# Building a Nanobody Interface on a Response Regulator

The target is a response regulator from Euryarchaeota, and the binder is a nanobody. Residues are numbered sequentially along each chain as shown.

Target sequence: MKKGGDAVNKRRVMVVEDDSAVLETVQIMLGDKYEIIPATNGEEAVKKYKMFKPDVVLMDVMMPVMDGVEATKEIKKIDPQAKIIGLTAYARKKGKELLDAGALEVVEKPFTRRQLIEVIEKYLE

Starting nanobody, the first baseline: EVQLVESGGGLVQAGGSLRLSCAASGSTSSIFVRRWYRQAPGKQRELVASIFIDGRTEYVDSVKGRFTISRDNAENTLYLQMNSLKPEDTAVYYCWDLDPEVFGAEYWGQGTQVTVSS

Structure prediction before any mutation:
């Protein structure tokens, strides 16, 4: 009758956010549908990208240590086909920098679970 | 609509104990209260303690060994047991959580005053 979603491993979504509670909330929001790979800064994101090769990256712009723009550039050097979606409260200015760095799209906070899944699914397949 | 309400604050002598509670209402299944923050007069608000979904806890160094964060998921209530209180613990204590359905939306309680006299 229905195709079994459990017959295929979950797609992997790396979420780059410096706040651990935000990362935990994303696990609640998305963990039933995706395998979530958390990263708390840009340097960790680059390292985990190499290690796990996630299908999509959700990249926050405003982070200490290495910001999202710099992290996006580094990931695109590693994998020019990396699928990076920016998440920002500062879409007008910071969004452009992220797109110029190679992000596919930028989504402005706040947004619902449904909106987040829609943008992720746009770039999976 | 979700509301967070703190209780259990008060005046206590140094060395004493208090137990703070934070009750969440307005949703029975969507909100877990997961952090305590505090704000002393003239200072920035600081994170005090976190409890994660898997039960791990983290504390700011100044309260380690003295404070214990816990939660009761069935009652949707977060607790902070504060022992060996010091005058520098004097602050308004706030509970906090993120909305599990709207990324980037936060909930704060109104705060409960803790005053520790020497």

The structures and effects described here are all computed by a structural model; they are plausible, but no experiment has tested them.

## Position 103 and the target's nonpolar patch

The first mutant combines p.Ile51Arg and p.Phe52Leu in CDR2 with p.Phe103Pro in CDR3. It is predicted to be strongly deleterious, so the baseline stays. In the baseline, the binder's Phe103 lies against the target's Val22, Val26, Met29, Leu87, Lys109 and Phe111, and its backbone hydrogen-bonds to the backbone of Phe111. Phe52 rests on Ser20 and Glu24, while Ile51 has no steady contact. The mutant has no reliable modelled placement, so its new contacts are unknown. Proline has no backbone N–H to offer and is much smaller than phenylalanine, which probably hurts at position 103.

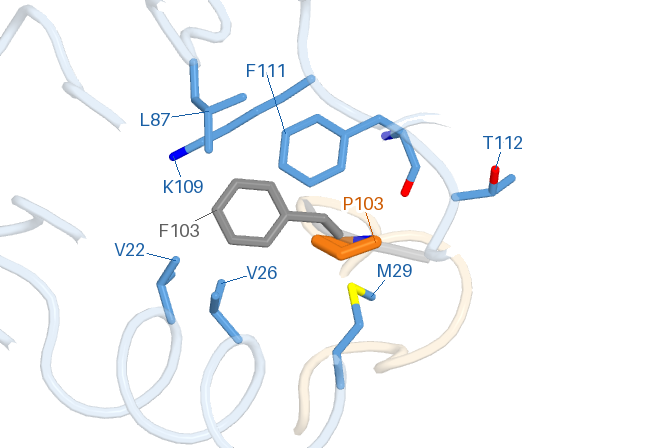
Close-up of p.Phe103Pro, with the old side chain in gray, the new one in orange and the target's residues, including Val22, Met29 and Phe111, in blue. Each close-up shows one of several predicted models, with close polar atoms joined by dashes; the text follows the consensus of the predictions, so the two can differ.

The next mutant carries p.Arg35Trp in CDR1 and p.Phe103Ser in CDR3. The pair is predicted to be strongly deleterious, and the baseline is kept. Arg35 forms a salt bridge with the target's Asp19 and also touches Ala21; Phe103 covers the nonpolar patch. The model does not settle on a pose for the mutant. A likely reason is that tryptophan has no charge to pair with Asp19, while serine is too small and polar to replace phenylalanine, though the two effects cannot be separated.

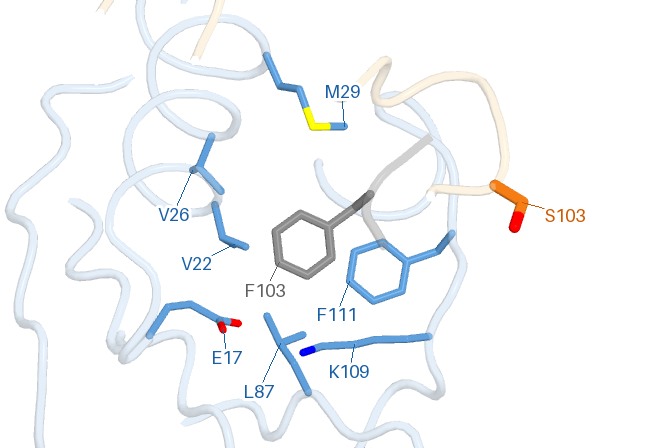
Close-up of p.Phe103Ser, laid onto the earlier design's pose, near the target's Val22, Val26, Met29 and Phe111.

Three changes come next: p.Ile53Asp in CDR2, with p.Leu98Arg and p.Phe103Val in CDR3. This mutant is predicted to be deleterious, and the baseline does not move. Ile53 hydrogen-bonds to Glu24 through its backbone and lies against Glu24 and Ile28, while Leu98 sits on Val22 and Thr25. Where these contacts go is unclear, because the mutant's pose is uncertain. Aspartate probably suits position 53 poorly, since it brings a negative charge close to the target's own Glu24.

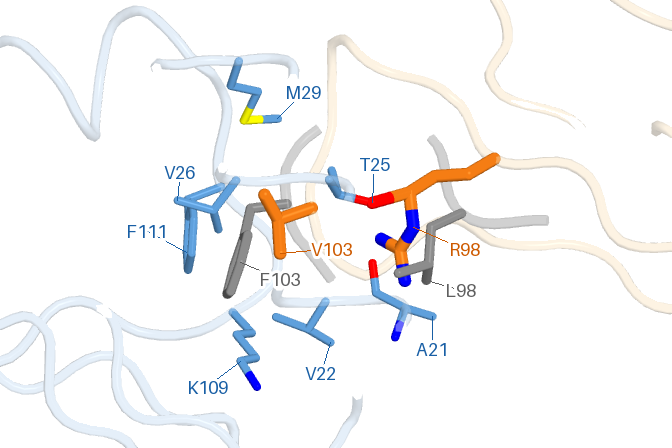
Close-up of p.Phe103Val and p.Leu98Arg, near the target's Ala21, Val22, Thr25 and Phe111.

## CDR2 position 53 and the rim of CDR3

This mutant pairs p.Ile53Leu in CDR2 with p.Val102Ser in CDR3. It is predicted to be deleterious, leaving the baseline as it was. Val102 makes only slight contact with the target's Met29, Pro110, Phe111 and Thr112. Leucine is as nonpolar as isoleucine, so the polar serine beside Pro110 and Phe111 may be the costlier change, but without a dependable pose this stays a guess.

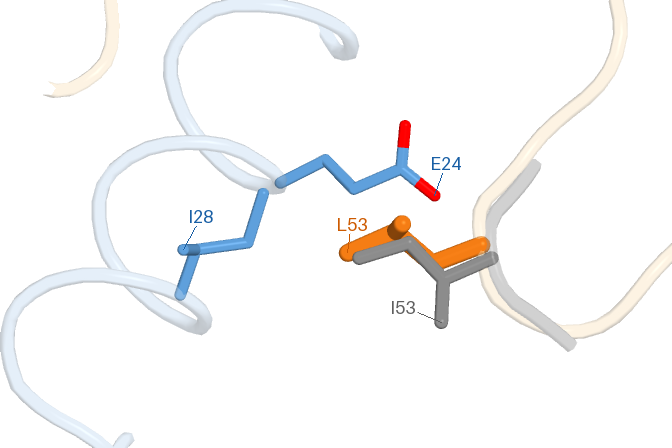
Close-up of p.Ile53Leu, near the target's Glu24 and Ile28.

The following mutant has three changes in CDR3: p.Leu98Phe, p.Glu101Lys and p.Val102Leu. Together they are predicted to be deleterious, and none is carried forward. Before the change, Leu98 rests on Val22 and Thr25, and Glu101 bonds backbone to backbone with the target's Arg113. The new arrangement is not resolved. Lysine places a positive charge near Arg113, and that repulsion may contribute.

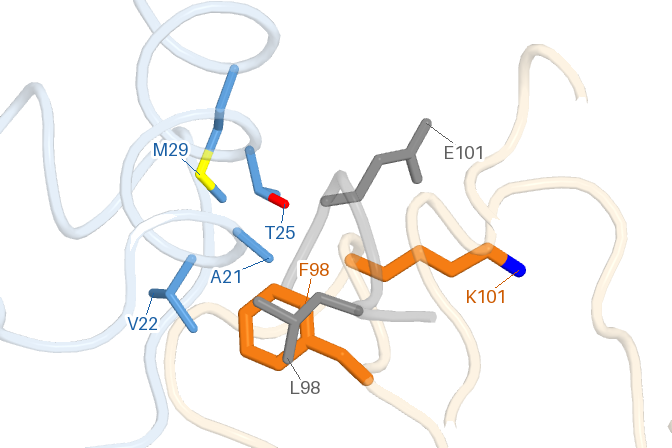
Close-up of p.Leu98Phe and p.Glu101Lys, near the target's Ala21, Val22, Thr25 and Met29.

Now p.Leu98Arg is combined with p.Phe103Asn, both in CDR3. The effect is predicted to be strongly deleterious, so the baseline remains. Both original side chains lie on nonpolar target residues, Leu98 on Val22 and Phe103 on the wider patch. The mutant's own contacts cannot be read with confidence. The likely problem is that a charged and a polar side chain replace two nonpolar ones.

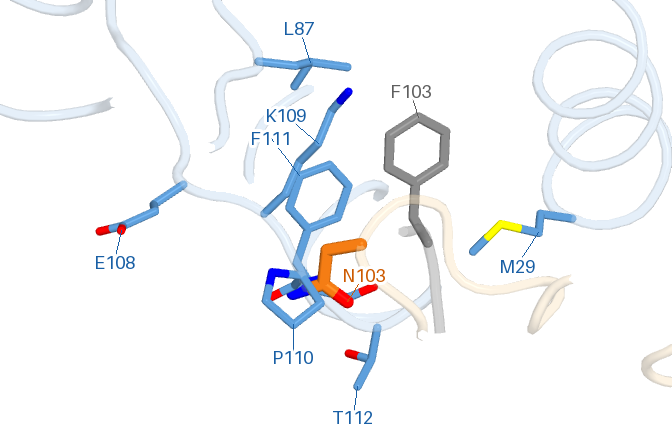
Close-up of p.Phe103Asn, laid onto the earlier design's pose, near the target's Met29, Leu87, Lys109 and Phe111.

Another mutant joins p.Ile53Arg in CDR2 to p.Val102Leu in CDR3. It is predicted to be about neutral, and the baseline is left unchanged. Arg53 gives up the backbone hydrogen bond to Glu24 but still lies along Ile28. Leu102 settles more firmly than valine on Pro110, Phe111 and Thr112, while the binder's Trp96 loses Ala21. The larger nonpolar side chain at 102 may offset what is lost elsewhere.

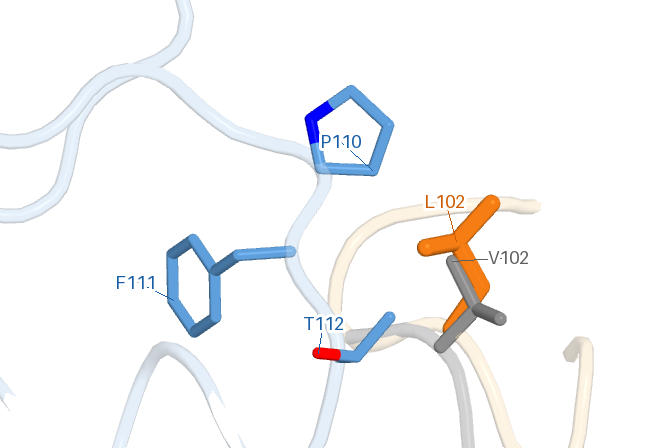
Close-up of p.Val102Leu, near the target's Pro110, Phe111 and Thr112.

## The tip of CDR3

Here p.Pro100Phe accompanies p.Val102Leu, both in CDR3. The mutant is predicted to be beneficial, and both changes enter the new baseline. Pro100 makes only light contact with Thr25 and Met29, whereas Phe100 rests on the target's Ile28. Leu102 again covers Pro110, Phe111 and Thr112. More nonpolar surface against nonpolar target residues is the probable reason, with the credit shared between the two changes.

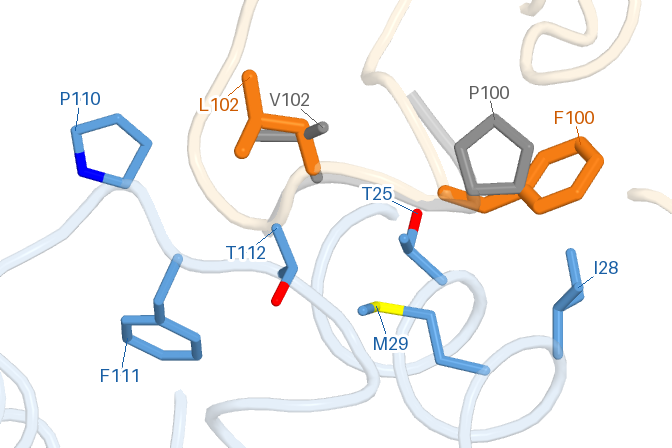
Close-up of p.Val102Leu and p.Pro100Phe, near the target's Ile28, Met29, Pro110 and Phe111.

On this baseline, p.Val33Ile in CDR1 is tested with p.Leu102Tyr in CDR3. The prediction is deleterious, and Val33 and Leu102 stay. Tyr102 touches the same three residues as Leu102 did, and position 33 has no steady contact before or after. The contacts therefore do not explain the decline.

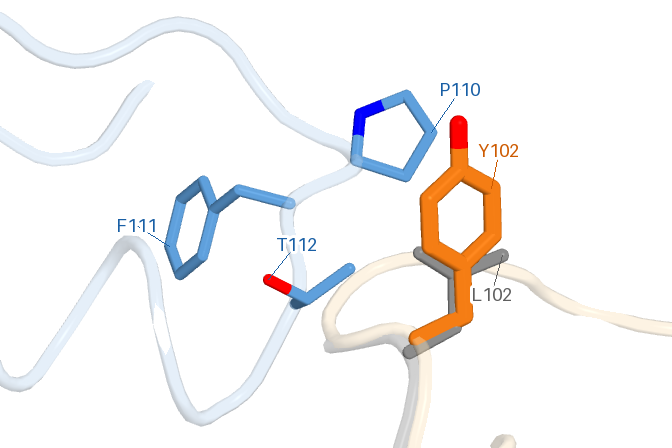
Close-up of p.Leu102Tyr, near the target's Pro110, Phe111 and Thr112.

## CDR1 and CDR2 around Glu24

The next pair is p.Ile53Lys in CDR2 and p.Ala105Phe in CDR3. It is predicted to be deleterious, and the baseline holds. Lys53 loses all steady contact, including the backbone bond to Glu24, while Phe105 gains Pro110. Nearby, Arg34 gives up its salt bridge with Glu24 and its hydrogen bond to Thr25, and Phe52 leaves Ser20; Arg56 takes up a salt bridge with Glu24, and Phe32 reaches Glu24 and Thr25. Losing the nonpolar contact between Ile53 and Ile28 may matter, but the net result is hard to assign.

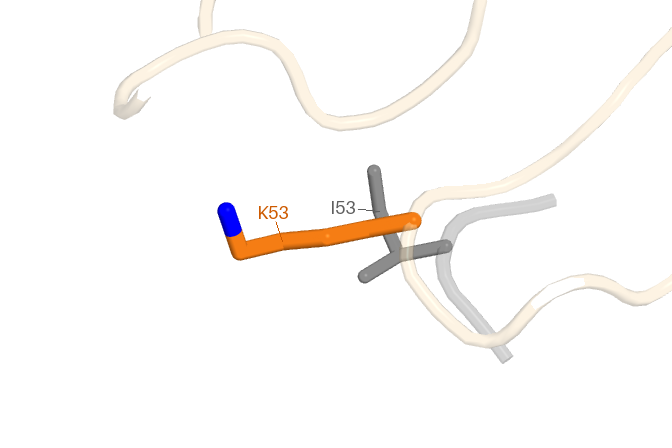
Close-up of p.Ile53Lys, with the old binder laid onto the new pose and no target residue close enough to be drawn.

This mutant brings together p.Arg34Gly in CDR1, p.Ile53Phe in CDR2 and p.Phe103Ile in CDR3. It is predicted to be deleterious, so none of the three is kept. Gly34 has no side chain to hold Glu24 or Thr25. Phe53 keeps the contacts of Ile53, and Phe100 gains Thr25. Ile103 keeps its backbone bond to Phe111 but covers only Met29 and Phe111. The lost charge pairing and the smaller side chain at 103 are both plausible causes.

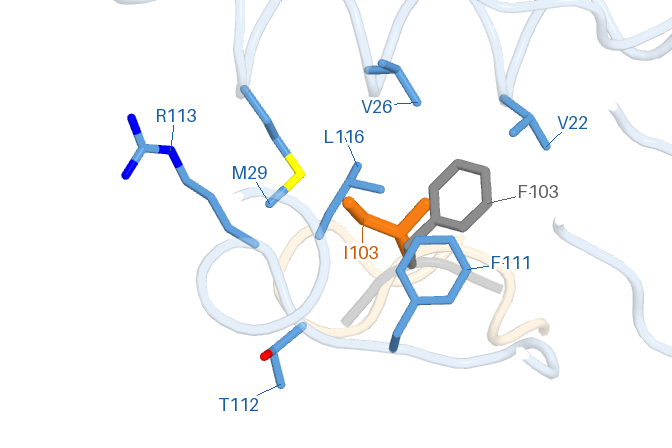
Close-up of p.Phe103Ile, near the target's Val22, Val26, Met29 and Phe111.

Three changes follow: p.Phe32Tyr in CDR1, with p.Phe100Ile and p.Glu106Gln in CDR3. The combination is predicted to be beneficial and becomes the new baseline. Tyr32 hydrogen-bonds to the target's Glu24 and lies on Glu24, Thr25 and Ile28, where Phe32 had no steady contact. Ile100 touches Thr25 as well as Ile28, and Gln106 only grazes Val22. Arg56 replaces Arg34 as the salt-bridge partner of Glu24, Arg34 also releases Thr25, Phe52 leaves Ser20, and Ala105 reaches Pro110. Tyrosine's polar hydroxyl beside a charged residue probably helps, though its share is not isolated.

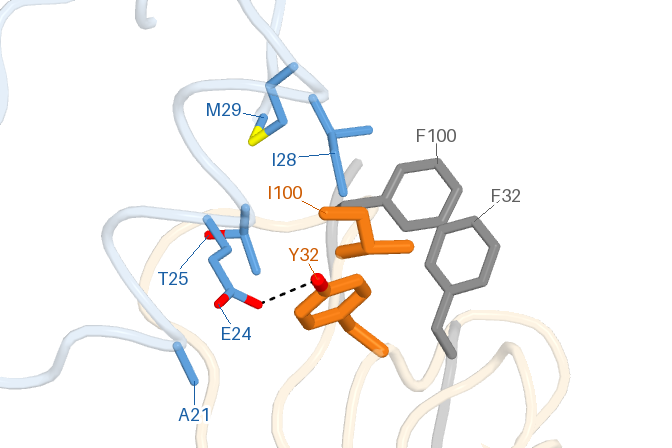
Close-up of p.Phe100Ile and p.Phe32Tyr, near the target's Glu24, Thr25, Ile28 and Met29.

## The CDR3 core and its supports

The next mutant has p.Ile31Phe in CDR1 and p.Phe103Leu in CDR3. It is predicted to be strongly deleterious, and the baseline stands. Position 31 has no steady contact in either design. Leu103 keeps Val26, Met29 and the backbone bond to Phe111 but loses Val22 and Leu87, and Ile100 loses both Thr25 and Ile28. Leucine is smaller than phenylalanine, so it probably leaves part of the patch uncovered.

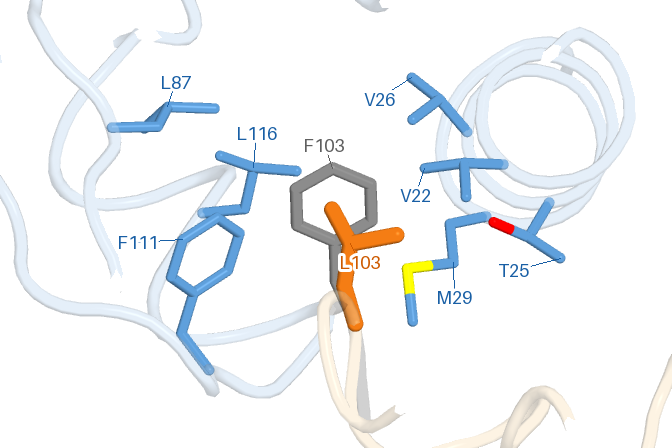
Close-up of p.Phe103Leu, near the target's Val22, Val26, Met29, Leu87 and Phe111.

Within CDR3, p.Leu98Asp, p.Leu102Ser and p.Phe103Tyr are now made together. The mutant is predicted to be strongly deleterious, and the baseline is retained. Leu98 had covered Ala21, Val22 and Thr25, and Leu102 had covered Pro110, Phe111 and Thr112. No dependable pose shows what replaces them. Aspartate and serine are poor matches for largely nonpolar surroundings, a likely cause that leaves the effect of Tyr103 unknown.

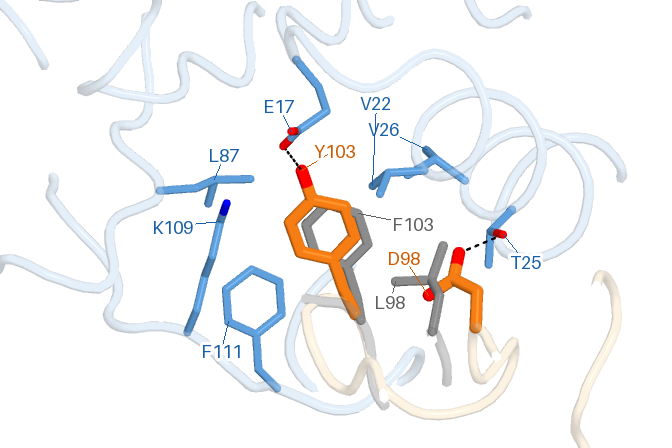
Close-up of p.Phe103Tyr and p.Leu98Asp, near the target's Val22, Thr25, Leu87 and Phe111.

The changes p.Tyr32Phe and p.Val33Pro in CDR1 are joined by p.Ile100Val in CDR3. They are predicted to be deleterious, and the baseline keeps Tyr32, Val33 and Ile100. Phe32 cannot make tyrosine's hydrogen bond to Glu24 and touches only Ile28. Val100 loses Thr25, and Pro33 loses a slight contact with Ala21. Arg34 recovers Glu24 and Thr25 and Phe52 recovers Ser20, while Arg56 releases Glu24 and Ala105 leaves Pro110. The missing hydroxyl is a reasonable partial explanation.

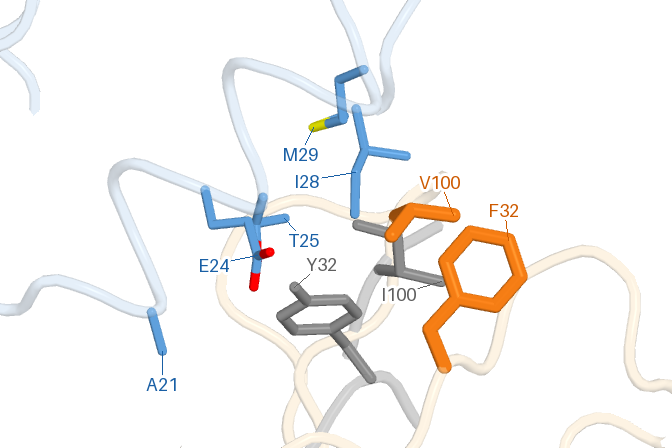
Close-up of p.Tyr32Phe and p.Ile100Val, near the target's Glu24, Thr25, Ile28 and Met29.

The next mutant carries p.Thr28Ile in CDR1, with p.Phe103Leu and p.Gly104Tyr in CDR3. It is predicted to be strongly beneficial, and all three changes join the baseline. Leu103 rests on Thr25, Val26 and Met29 and keeps its backbone bond to Phe111. Gly104 had only brushed Lys109 and Pro110; Tyr104 spreads over Val22, Val26, Leu87, Lys109, Pro110 and Phe111. Ile100 gains Met29, and position 28 has no steady contact. The large aromatic ring at 104 probably takes over much of the patch that Phe103 had covered.

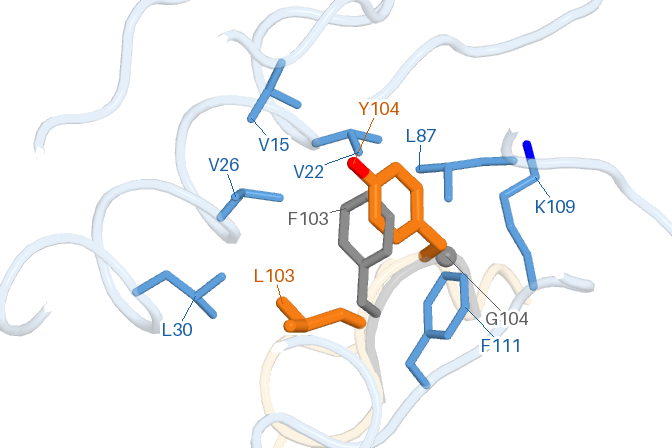
Close-up of p.Phe103Leu and p.Gly104Tyr, near the target's Val22, Val26, Leu87, Lys109 and Phe111.

In CDR3, p.Ile100Pro is combined with p.Leu103Phe and p.Tyr104Gly. This mutant is predicted to be strongly deleterious, and the baseline does not change. Ile100 had rested on Thr25, Ile28 and Met29, and the other two residues shared the larger patch. The mutant's placement is too uncertain to show which contacts survive. Glycine has no side chain to replace Tyr104's broad cover, which is probably part of the loss.

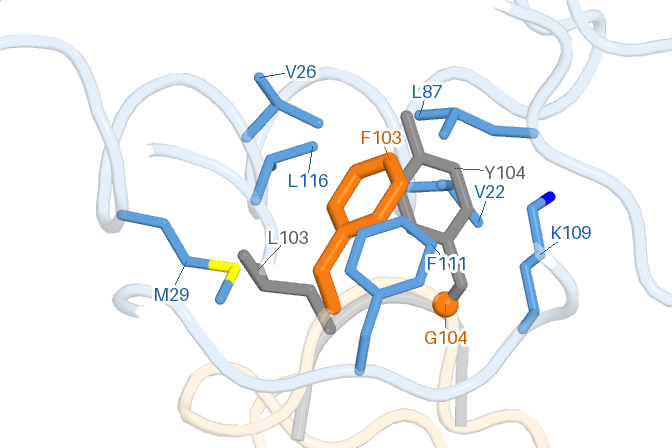
Close-up of p.Leu103Phe and p.Tyr104Gly, near the target's Val22, Met29, Leu87, Lys109 and Phe111.

## The finished interface

The best design overall is the baseline that gained Ile28, Leu103 and Tyr104. It also carries Tyr32, Ile100, Leu102 and Gln106, is predicted to be far better than the starting nanobody, and has a confidently modelled interface.

Final nanobody: EVQLVESGGGLVQAGGSLRLSCAASGSISSIYVRRWYRQAPGKQRELVASIFIDGRTEYVDSVKGRFTISRDNAENTLYLQMNSLKPEDTAVYYCWDLDIELLYAQYWGQGTQVTVSS

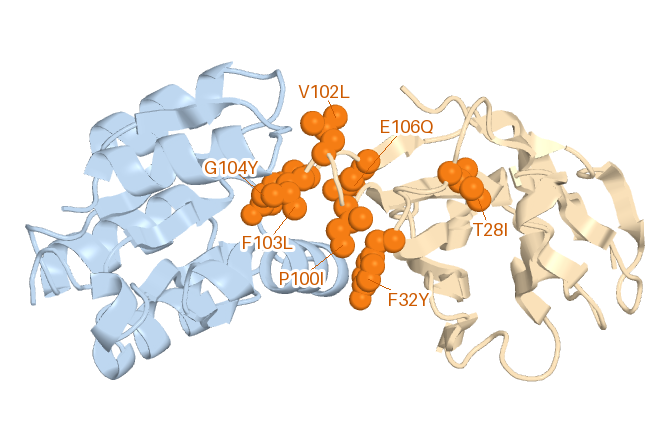
The whole final complex, with the target in pale blue, the binder in pale orange and the side chains that differ from the start as orange spheres.

## What this target wants from a binder

The predictions favor a nonpolar CDR3 pressed against the helix residues Val22, Thr25, Val26, Ile28 and Met29 and the loop residues Pro110 and Phe111. Positions 103 and 104 work as a unit. Phe103 serves beside Gly104, and Leu103 serves beside Tyr104, but Leu103 fares badly in the one mutant that pairs it with Gly104. Small or polar replacements at 103 appear only in deleterious mutants, always with other changes.

Leucine is the favored residue at 98 and 102. Arginine, aspartate and phenylalanine at 98, and serine and tyrosine at 102, all occur in mutants predicted to be worse, though never alone. At 100, isoleucine is part of the best design, and phenylalanine also served in an earlier baseline.

Around the target's acidic residues, the predictions favor Arg35 facing Asp19, and Tyr32 with a nearby arginine, either Arg34 or Arg56, facing Glu24. Position 53 is less clear: arginine there is part of a neutral mutant, while aspartate, leucine, lysine and phenylalanine appear in deleterious ones. The main things to avoid are acidic side chains near Glu24, and polar or missing side chains where CDR3 meets the nonpolar patch.